# Designing a minibinder against a YolD-like family protein

The target is a YolD-like family protein from *Ectobacillus funiculus*.

Target sequence: MKEWRPTTFISEQMAMLDGLPLTQTKVNQPQMDDQALEQFDAMVDDALENNNLLYVDFWRNGYIAHVSGHVHYYDTQRNQLRIVDIKRKVRYINVKDIVHISMD

Starting binder, the first baseline: SELGRELARNPERLKRVLREAKRVEDGEESLARAAMALGTAIIALLQSIRATGTTNAEPIVLAQNAVRVKKRIVARWERARQ

Co-folded model of the target and the binder:
Amino acid sequence: MKEWRPTTFISEQMAMLDGLPLTQTKVNQPQMDDQALEQFDAMVDDALENNNLLYVDFWRNGYIAHVSGHVHYYDTQRNQLRIVDIKRKVRYINVKDIVHISMD
Amino acid sequence: SELGRELARNPERLKRVLREAKRVEDGEESLARAAMALGTAIIALLQSIRATGTTNAEPIVLAQNAVRVKKRIVARWERARQ
Repeated sequence: MKEWRPTTFISEQMAMLDGLPLTQTKVNQPQMDDQALEQFDAMVDDALENNNLLYVDFWRNGYIAHVSGHVHYYDTQRNQLRIVDIKRKVRYINVKDIVHISMD
Repeated sequence: SELGRELARNPERLKRVLREAKRVEDGEESLARAAMALGTAIIALLQSIRATGTTNAEPIVLAQNAVRVKKRIVARWERARQ
């Protein structure tokens, strides 16, 4: 007979995860290679053209930050991304600092 | 090394669990199982990161993303159990 008691286990997991300062873990600036940069450029162009919601993780001052929003402008000369987040704040991101992009 | 293999295995395990969780059907049991599996895989990865002291951004970003997905699944689970 299986005992089904997920509520306590899930609550304990969430409490443990909320207590871990993942956004406070210091990391080295990412080393962007040309292939990764081309992939990010293509994803950004696609998101701008289709007005997709982007989820971007990027390095800033030793830490990984997160923004979700729509691409408002992509400055290809500066390789700088302008995203308007879900709170309508404008965020500026250097593409070379991007670690991960997703659209789901 | 054993620590190096653990570092490689735990991110791949989390990636697999994360893909499955993103496709989970609405249903109290299915959502609960997905949330718990995600939590277990995330905690294992974080323990590996802590044990090695890595400054590599990739496992941190994976963990952060997985936590965000778990939170969404937990919210769906709460609605399903009402």

Every structure and outcome below is computed, not measured: the binding results are predictions taken from a model's own scoring of the interface.

## Arginine 50 to valine

The first variant changed the binder's arginine 50 to valine, near the end of helix 3. Predicted affinity hardly moved, and the baseline was kept. Arg50 had only grazed the target's Leu20, and Val50 made no steady contact with the target. With so little contact to lose, a flat result is unsurprising, though that is an inference.

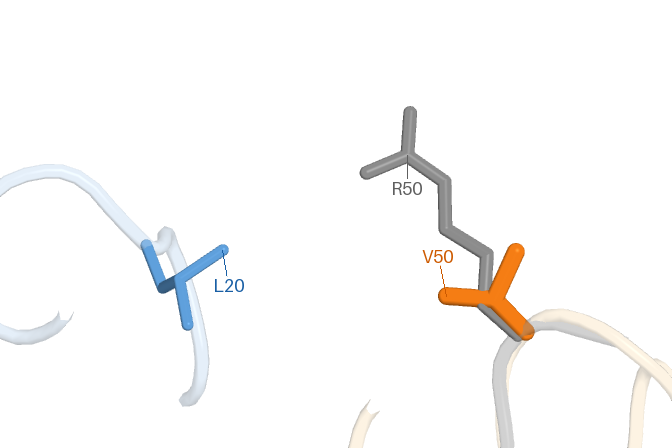
Arginine 50 to valine near the target's Leu20, with the old side chain in gray, the new one in orange and the target residue in blue. Here and below, any dashes link polar atoms that lie close in one sampled model; the text follows the consensus of the predictions, so the two can differ.

## Methionine 36 to serine, arginine 50 to isoleucine, alanine 57 to lysine, valine 67 to isoleucine

This variant combined four changes: methionine 36 to serine and arginine 50 to isoleucine on helix 3, and alanine 57 to lysine and valine 67 to isoleucine on helix 4. Predicted affinity fell, so the baseline stood. The model could not place the variant reliably, so its new contacts are unknown.

In the baseline, Met36 lay against the target's Trp4, Pro6, Phe9 and Ile10, while its backbone hydrogen-bonded to the target's Gln13. Ala57 sat among the target's Val27, Ile64 and Val99. Serine gives up most of methionine's greasy surface, and lysine brings charge to a nonpolar area; either could have hurt, but the combination cannot say which did.

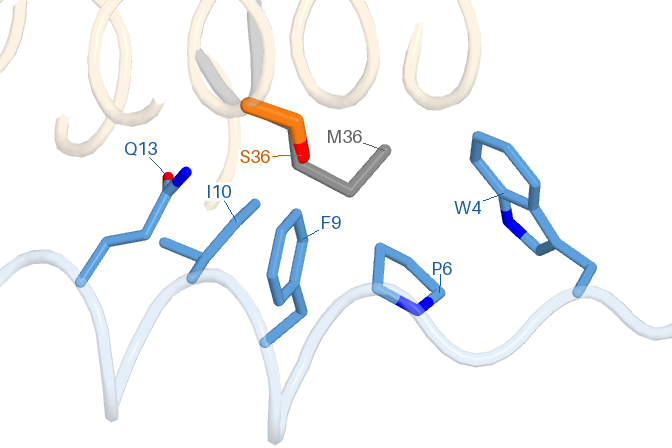
Methionine 36 to serine, laid onto the earlier design's pose, beside the target's Trp4, Pro6, Phe9, Ile10 and Gln13.

## Methionine 36 to glutamine

Here methionine 36 to glutamine was the only change. Predicted affinity fell again, and the baseline remained. Once more there was no dependable pose to compare with Met36's contacts on the target's Trp4, Pro6, Phe9 and Ile10. Glutamine is similar in length to methionine but polar, so the likely cost was placing a polar group against a largely nonpolar surface.

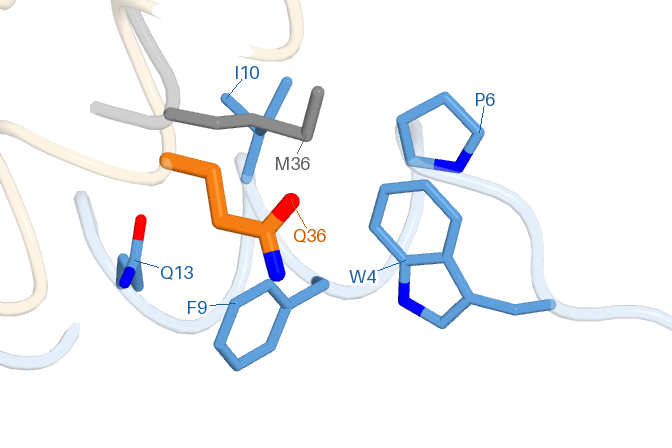
Methionine 36 to glutamine beside the target's Trp4, Pro6, Phe9, Ile10 and Gln13.

## Isoleucine 43 to leucine, arginine 50 to leucine, arginine 68 to lysine, valine 74 to isoleucine

Four changes came together: isoleucine 43 to leucine and arginine 50 to leucine on helix 3, with arginine 68 to lysine and valine 74 to isoleucine on helix 4. Predicted affinity fell, and the baseline was not replaced.

Ile43 had packed against the target's Met16, and Val74 against its Ile10. Arg68 had formed a salt bridge with the target's Asp57 and a hydrogen bond with its His66. The variant's pose was too uncertain to show what became of these contacts. Lysine keeps arginine's charge, and the changes at 43 and 74 stay hydrophobic, so the contacts do not explain the fall or single out a cause.

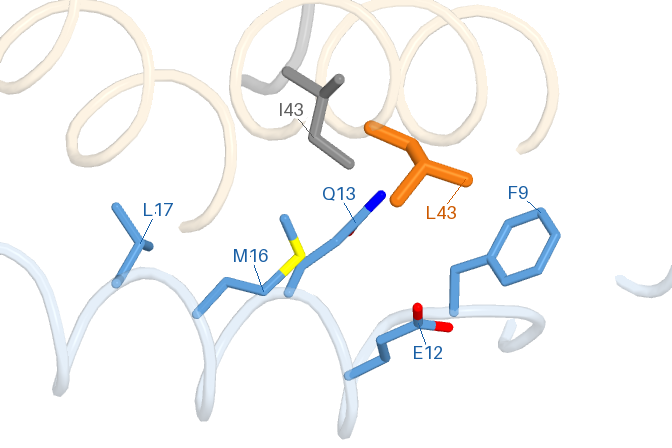
Isoleucine 43 to leucine near the target's Phe9, Glu12, Gln13, Met16 and Leu17.

## Alanine 57 to arginine

Alanine 57 to arginine, at the start of helix 4, was tested by itself. Predicted affinity fell, leaving the baseline in place. Ala57 had nestled against the target's Val27, Ile64 and Val99; Arg57 could not be positioned with confidence. A long, charged side chain probably suits this nonpolar spot poorly, a reading that also fits the earlier group containing lysine here.

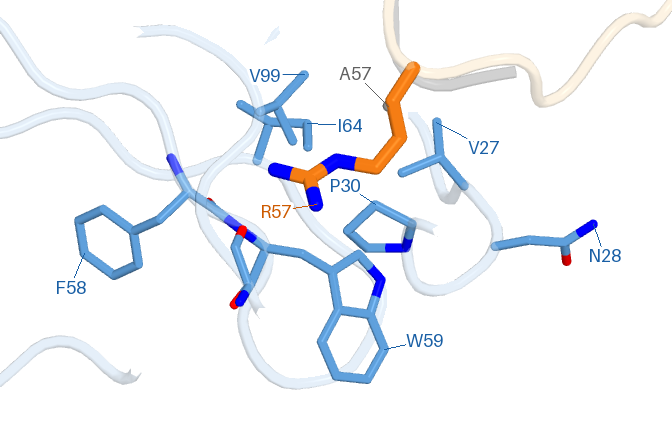
Alanine 57 to arginine, laid onto the earlier design's pose, near the target's Val27, Asn28, Pro30, Phe58, Trp59, Ile64, Asp97 and Val99.

## Threonine 40 to asparagine

This variant changed threonine 40, midway along helix 3, to asparagine. Predicted affinity was essentially level, and the baseline was retained. Thr40 had hydrogen-bonded to the target's Gln13. Asn40 kept that bond and added packing against the target's Phe9, while the binder's Gln64 lost its hydrogen bond to the backbone of the target's Leu22. Keeping the polar link to Gln13 may be why so little changed.

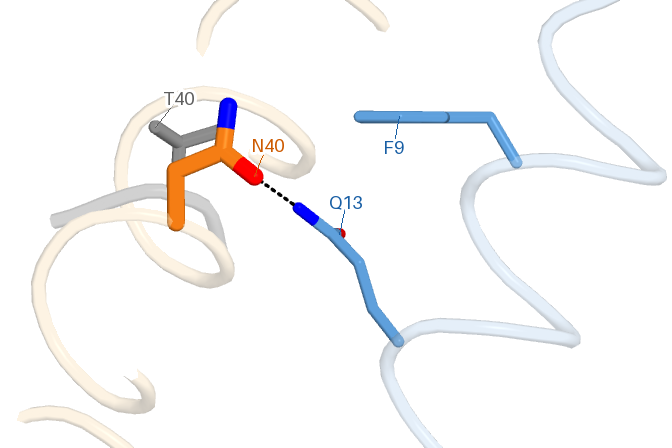
Threonine 40 to asparagine beside the target's Phe9 and Gln13.

## Threonine 40 to serine

The same position was then changed from threonine 40 to serine. Predicted affinity again stayed about where it was, with no change of baseline. Ser40 preserved the hydrogen bond to the target's Gln13, and the binder's Gln64 again lost its bond to Leu22's backbone. Serine, like asparagine, is polar enough to serve here, which plausibly accounts for the tolerance.

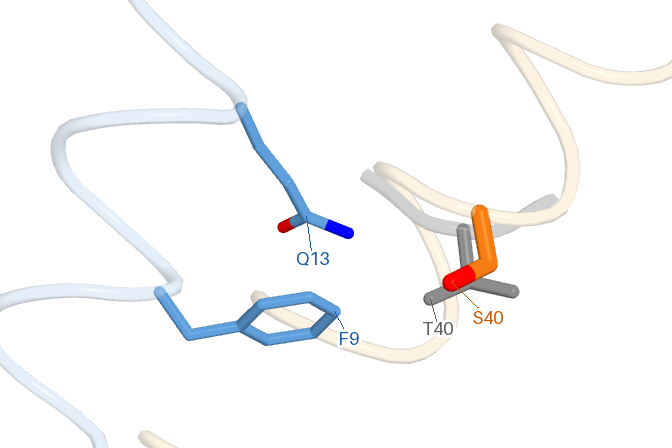
Threonine 40 to serine beside the target's Phe9 and Gln13.

## Lysine 70 to arginine

On helix 4, lysine 70 was changed to arginine. Predicted affinity fell, and the baseline held. Lys70 had hydrogen-bonded to the target's Gln13 and packed along its Met14 and Leu17. No trustworthy placement emerged for Arg70. Since arginine retains the positive charge and can also hydrogen-bond, the listed contacts do not explain the loss.

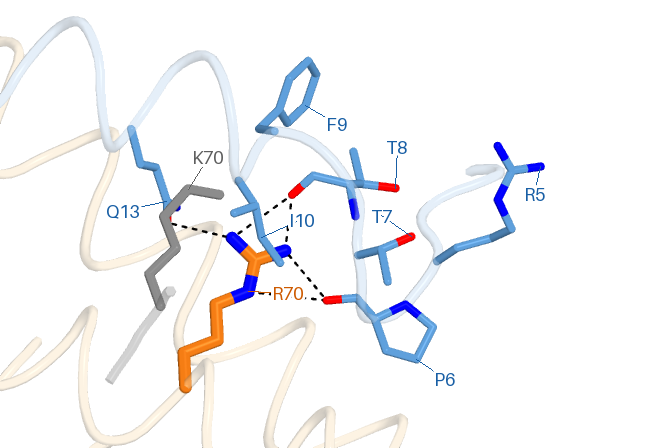
Lysine 70 to arginine near the target's Arg5, Pro6, Thr7, Thr8, Phe9, Ile10 and Gln13.

## Arginine 81 to lysine

Near the binder's C-terminus, arginine 81 became lysine. Predicted affinity was practically unchanged, so the baseline stayed. Arg81's hydrogen bond to the target's Thr7 gave way to a marginal touch. Elsewhere, the binder's Ile43 gained packing on the target's Leu17, while its Lys71 lost a salt bridge with Asp18. The bond to Thr7 probably contributed little, or its loss was offset.

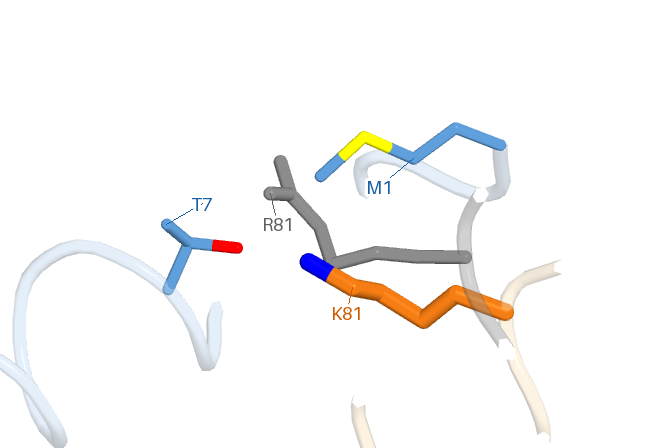
Arginine 81 to lysine near the target's Met1 and Thr7.

## Glutamine 64 to asparagine

Glutamine 64 to asparagine shortened a polar side chain on helix 4. Predicted affinity rose, and this variant became the new baseline.

Gln64 had hydrogen-bonded to the backbone of the target's Leu22 and packed on its Leu22 and Ile64. Asn64 only brushed the target's Ile64. Around it, the binder's Ala57 gained packing on the target's Pro30, Ile60 on its Ile64, and Arg68 on its Tyr55. Arg68 gave up its contacts with His66, and Lys71 its salt bridge with Asp18. The shorter side chain may have let its neighbors settle closer, more than repaying its own lost contacts.

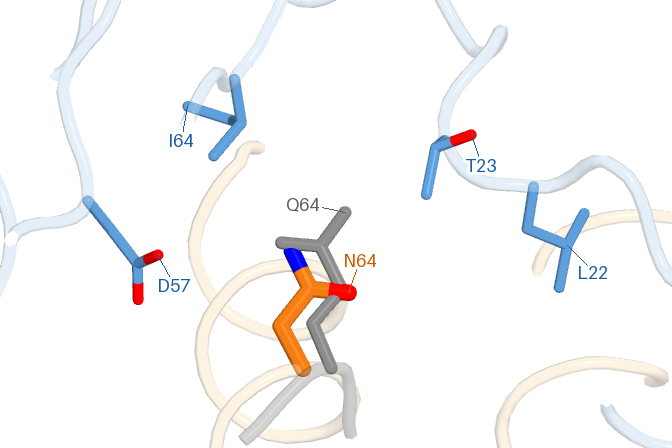
Glutamine 64 to asparagine near the target's Leu22, Thr23, Asp57 and Ile64.

## Glutamic acid 29 to glutamine

With Asn64 in place, glutamic acid 29 on helix 3 was changed to glutamine. Predicted affinity held steady, and the Asn64 baseline was kept. Glu29 had barely met the target's Trp4, and Gln29 made no lasting contact. Removing a negative charge apparently mattered little at this lightly used edge.

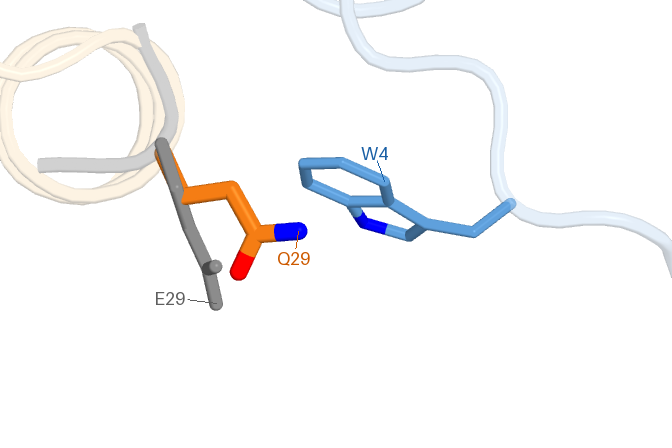
Glutamic acid 29 to glutamine near the target's Trp4.

## Tryptophan 77 to tyrosine

On helix 4, tryptophan 77 was changed to tyrosine. Predicted affinity came out nearly equal, and the baseline did not change. Trp77 had packed on the target's Pro6, Thr7 and Ile10; Tyr77 kept Thr7 and Ile10 but let go of Pro6. The binder's Arg81 exchanged its hydrogen bond to Thr7 for packing there. Both side chains are aromatic, which may be enough for this patch.

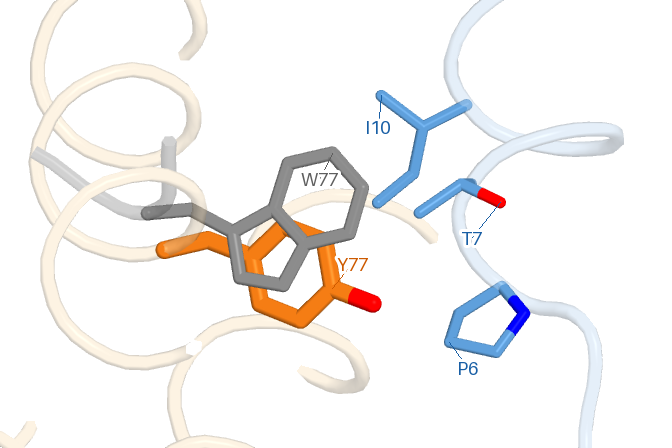
Tryptophan 77 to tyrosine beside the target's Pro6, Thr7 and Ile10.

## Valine 61 to asparagine

Valine 61 to asparagine altered a helix 4 residue that faced the target's Val99 and His100. Predicted affinity fell sharply, and the baseline stood. The model offered no reliable pose for Asn61. Asparagine is close to valine in size but polar, so losing a hydrophobic side chain beside Val99 is the likeliest problem.

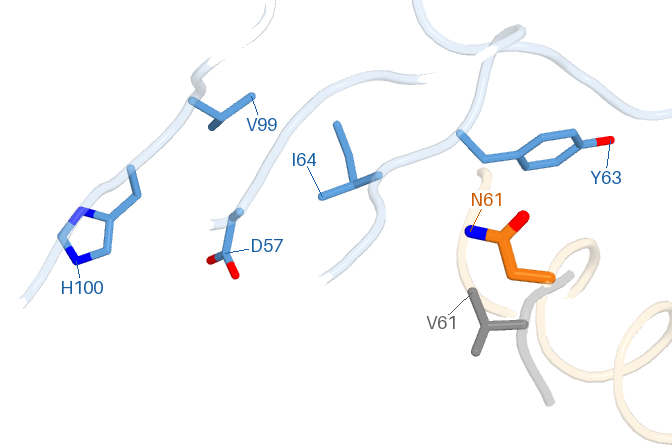
Valine 61 to asparagine near the target's Asp57, Tyr63, Ile64, Val99 and His100.

## Alanine 32 to valine, asparagine 56 to phenylalanine, valine 61 to alanine, arginine 72 to alanine

This variant joined alanine 32 to valine on helix 3, asparagine 56 to phenylalanine in the loop, and valine 61 to alanine and arginine 72 to alanine on helix 4. Predicted affinity dropped a long way, and the baseline was unaffected.

Ala32 had packed on the target's Trp4 and Pro6, Asn56 had skimmed its Val27, and Val61 had packed on its Val99 and His100. Arg72 had hydrogen-bonded to the backbone of the target's Asp104 and packed against it. The new arrangement was unresolved. Trimming positions 61 and 72 to alanine removes contact surface, a plausible cost, but the four effects cannot be separated.

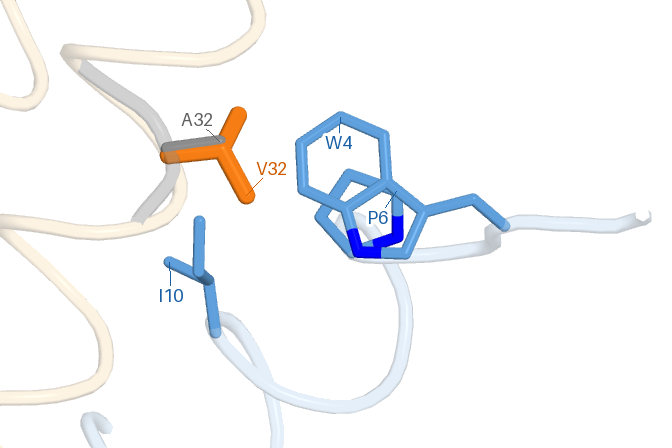
Alanine 32 to valine, laid onto the earlier design's pose, near the target's Trp4, Pro6 and Ile10.

## Isoleucine 42 to leucine, valine 67 to lysine, lysine 70 to phenylalanine, tryptophan 77 to tyrosine

Isoleucine 42 to leucine on helix 3 was joined by three helix 4 changes: valine 67 to lysine, lysine 70 to phenylalanine and tryptophan 77 to tyrosine. Predicted affinity rose, and all four changes entered the new baseline alongside Asn64.

Leu42 still packed on the target's Leu17, while Lys67 had no steady contact. Phe70 gave up Lys70's hydrogen bond to the target's Gln13 but kept Met14 and Leu17. Tyr77 again covered Thr7 and Ile10. The binder's Gln47 gained packing on Leu20 and Ile60 on Leu22, whereas Arg68 lost its salt bridge with Asp57. An aromatic ring plausibly suits Met14 and Leu17, but only the tyrosine change had been tested alone, with no clear effect, so the gain cannot be assigned among the others.

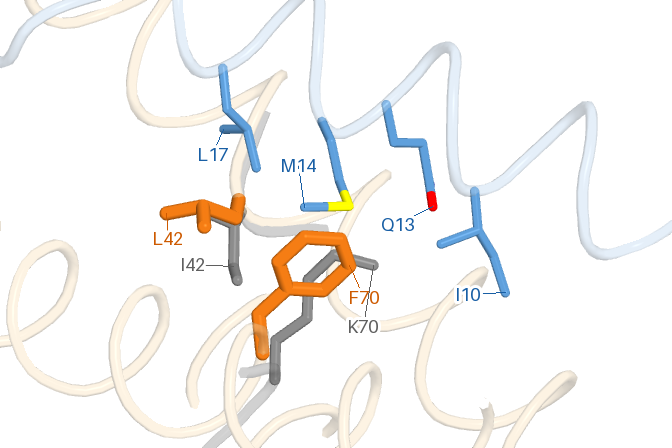
Lysine 70 to phenylalanine and isoleucine 42 to leucine near the target's Ile10, Gln13, Met14 and Leu17.

## Alanine 63 to phenylalanine

Alanine 63 on helix 4 was changed to phenylalanine. Predicted affinity fell heavily, and the baseline was left as it was. Ala63 had just touched the target's Leu22, and Phe63 had no dependable placement. Phenylalanine is hydrophobic too, so its much greater size is the more likely difficulty.

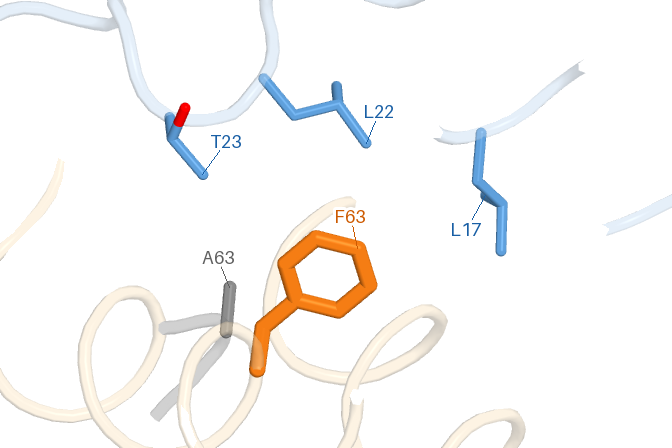
Alanine 63 to phenylalanine near the target's Leu17, Leu22 and Thr23.

## Alanine 35 to valine, leucine 42 to phenylalanine, leucine 46 to tyrosine, arginine 68 to lysine

Three helix 3 changes, alanine 35 to valine, leucine 42 to phenylalanine and leucine 46 to tyrosine, were combined with arginine 68 to lysine on helix 4. Predicted affinity fell steeply, and the baseline survived.

Ala35 had packed on the target's Ile10, Leu42 on its Leu17, Leu46 on its Leu20 and Leu22, and Arg68 on its Tyr55. The variant's interface could not be modeled confidently. Added bulk along helix 3 may have crowded the contact, though the group does not reveal which change was responsible.

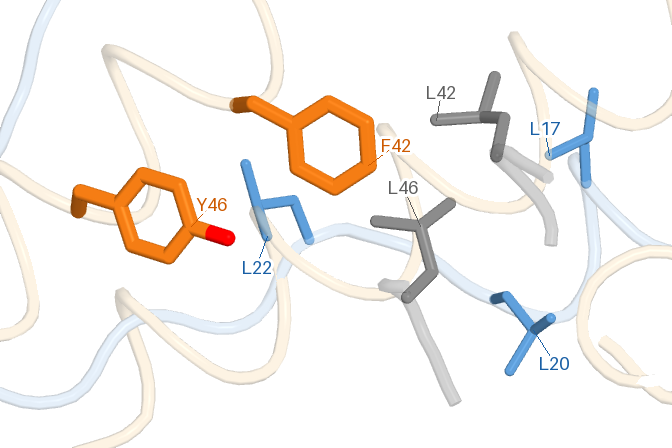
Leucine 46 to tyrosine and leucine 42 to phenylalanine, laid onto the earlier design's pose, near the target's Leu17, Leu20 and Leu22.

## Threonine 54 to glutamine

In the loop between helices 3 and 4, threonine 54 was changed to glutamine. Predicted affinity showed no real shift, and the baseline continued. Thr54 had lightly met the target's Thr25, Lys26 and Val27. Gln54 packed on Lys26 and Asn28 and hydrogen-bonded to Asn28, and the binder's Thr55 and Asn56 also gained hydrogen bonds nearby. Meanwhile, Ala32 lost packing on Trp4, and Val61 on Val99. The polar gains may have been offset by these hydrophobic losses.

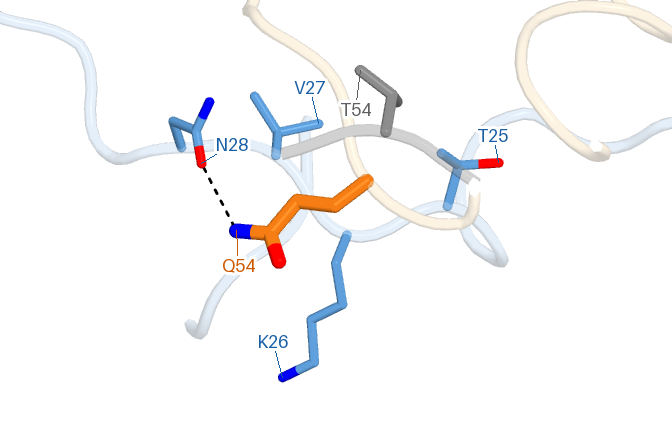
Threonine 54 to glutamine near the target's Thr25, Lys26, Val27 and Asn28.

## Alanine 66 to leucine

Alanine 66 to leucine enlarged a helix 4 side chain that did not touch the target. Predicted affinity rose by a large margin, and the variant became the baseline.

Leu66 made no steady target contact either. Elsewhere, the binder's Lys22 gained a hydrogen bond to the target's Ser102, and Asn65 one to its Asp57. Arg72 exchanged its hydrogen bond to Asp104's backbone for packing on that residue. These shifts do not fully explain so large a rise; leucine's added hydrophobic bulk may have steadied the binder itself, but the contacts cannot confirm it.

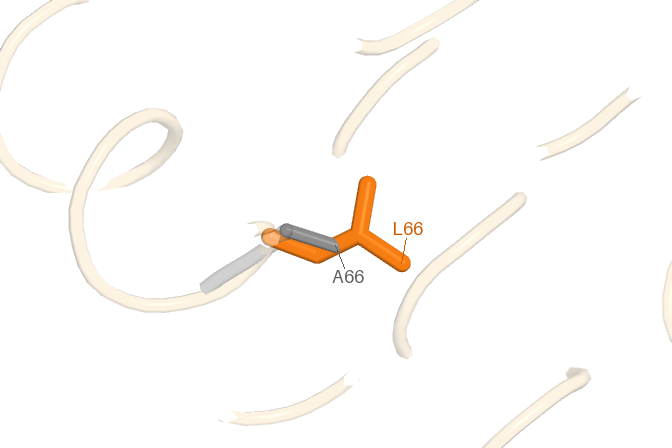
Alanine 66 to leucine, at a position with no target residue close enough to draw.

## The overall best design

The last baseline was the best overall, with predicted affinity far above the start. It carries Leu42, Asn64, Leu66, Lys67, Phe70 and Tyr77.

Final binder sequence: SELGRELARNPERLKRVLREAKRVEDGEESLARAAMALGTALIALLQSIRATGTTNAEPIVLANNLKRVFKRIVARYERARQ

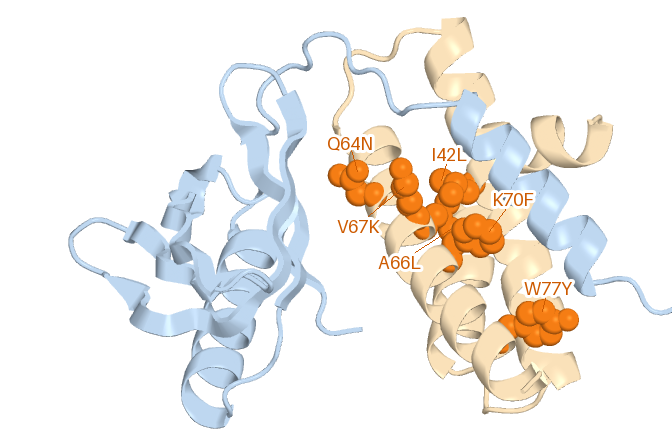
The whole final complex, with the target in pale blue, the binder in pale orange, and side chains that differ from the start as orange spheres.

## What this target wants from a binder

The predictions favor two binder helices, 3 and 4, presenting a mostly hydrophobic face with polar contacts around it. On helix 3, Met36 should stay long and nonpolar against the target's Pro6, Phe9 and Ile10: glutamine alone was unfavorable. Leu42 and Leu46 cover the target's Leu17, Leu20 and Leu22; larger aromatics there appeared only in a losing group, so caution is warranted rather than certainty. Position 40 accepts threonine, serine or asparagine, all of which reach Gln13.

On helix 4, the predictions favor a small residue at 57 and at 63, and a hydrophobic one at 61, where asparagine was very costly. Asparagine is preferred to glutamine at 64. Phenylalanine at 70 fits beside Met14 and Leu17, but its benefit was never isolated. An aromatic at 77 serves the patch around Thr7 and Ile10, with tryptophan and tyrosine about equal. Leucine at 66 shows that a residue without target contact can still matter greatly.

Charge belongs near the target's acidic residues: in the final model, the binder's Lys22, Arg68 and Arg72 all form salt bridges with Asp104. Changes at 68 and 72 were tried only within losing groups, so their individual importance remains open. Positions 29, 50, 54 and 81 tolerated the single changes tried and offer room for variation. Above all, the predictions advise against long charged side chains at 57, polar ones at 36 or 61, and a bulky ring at 63.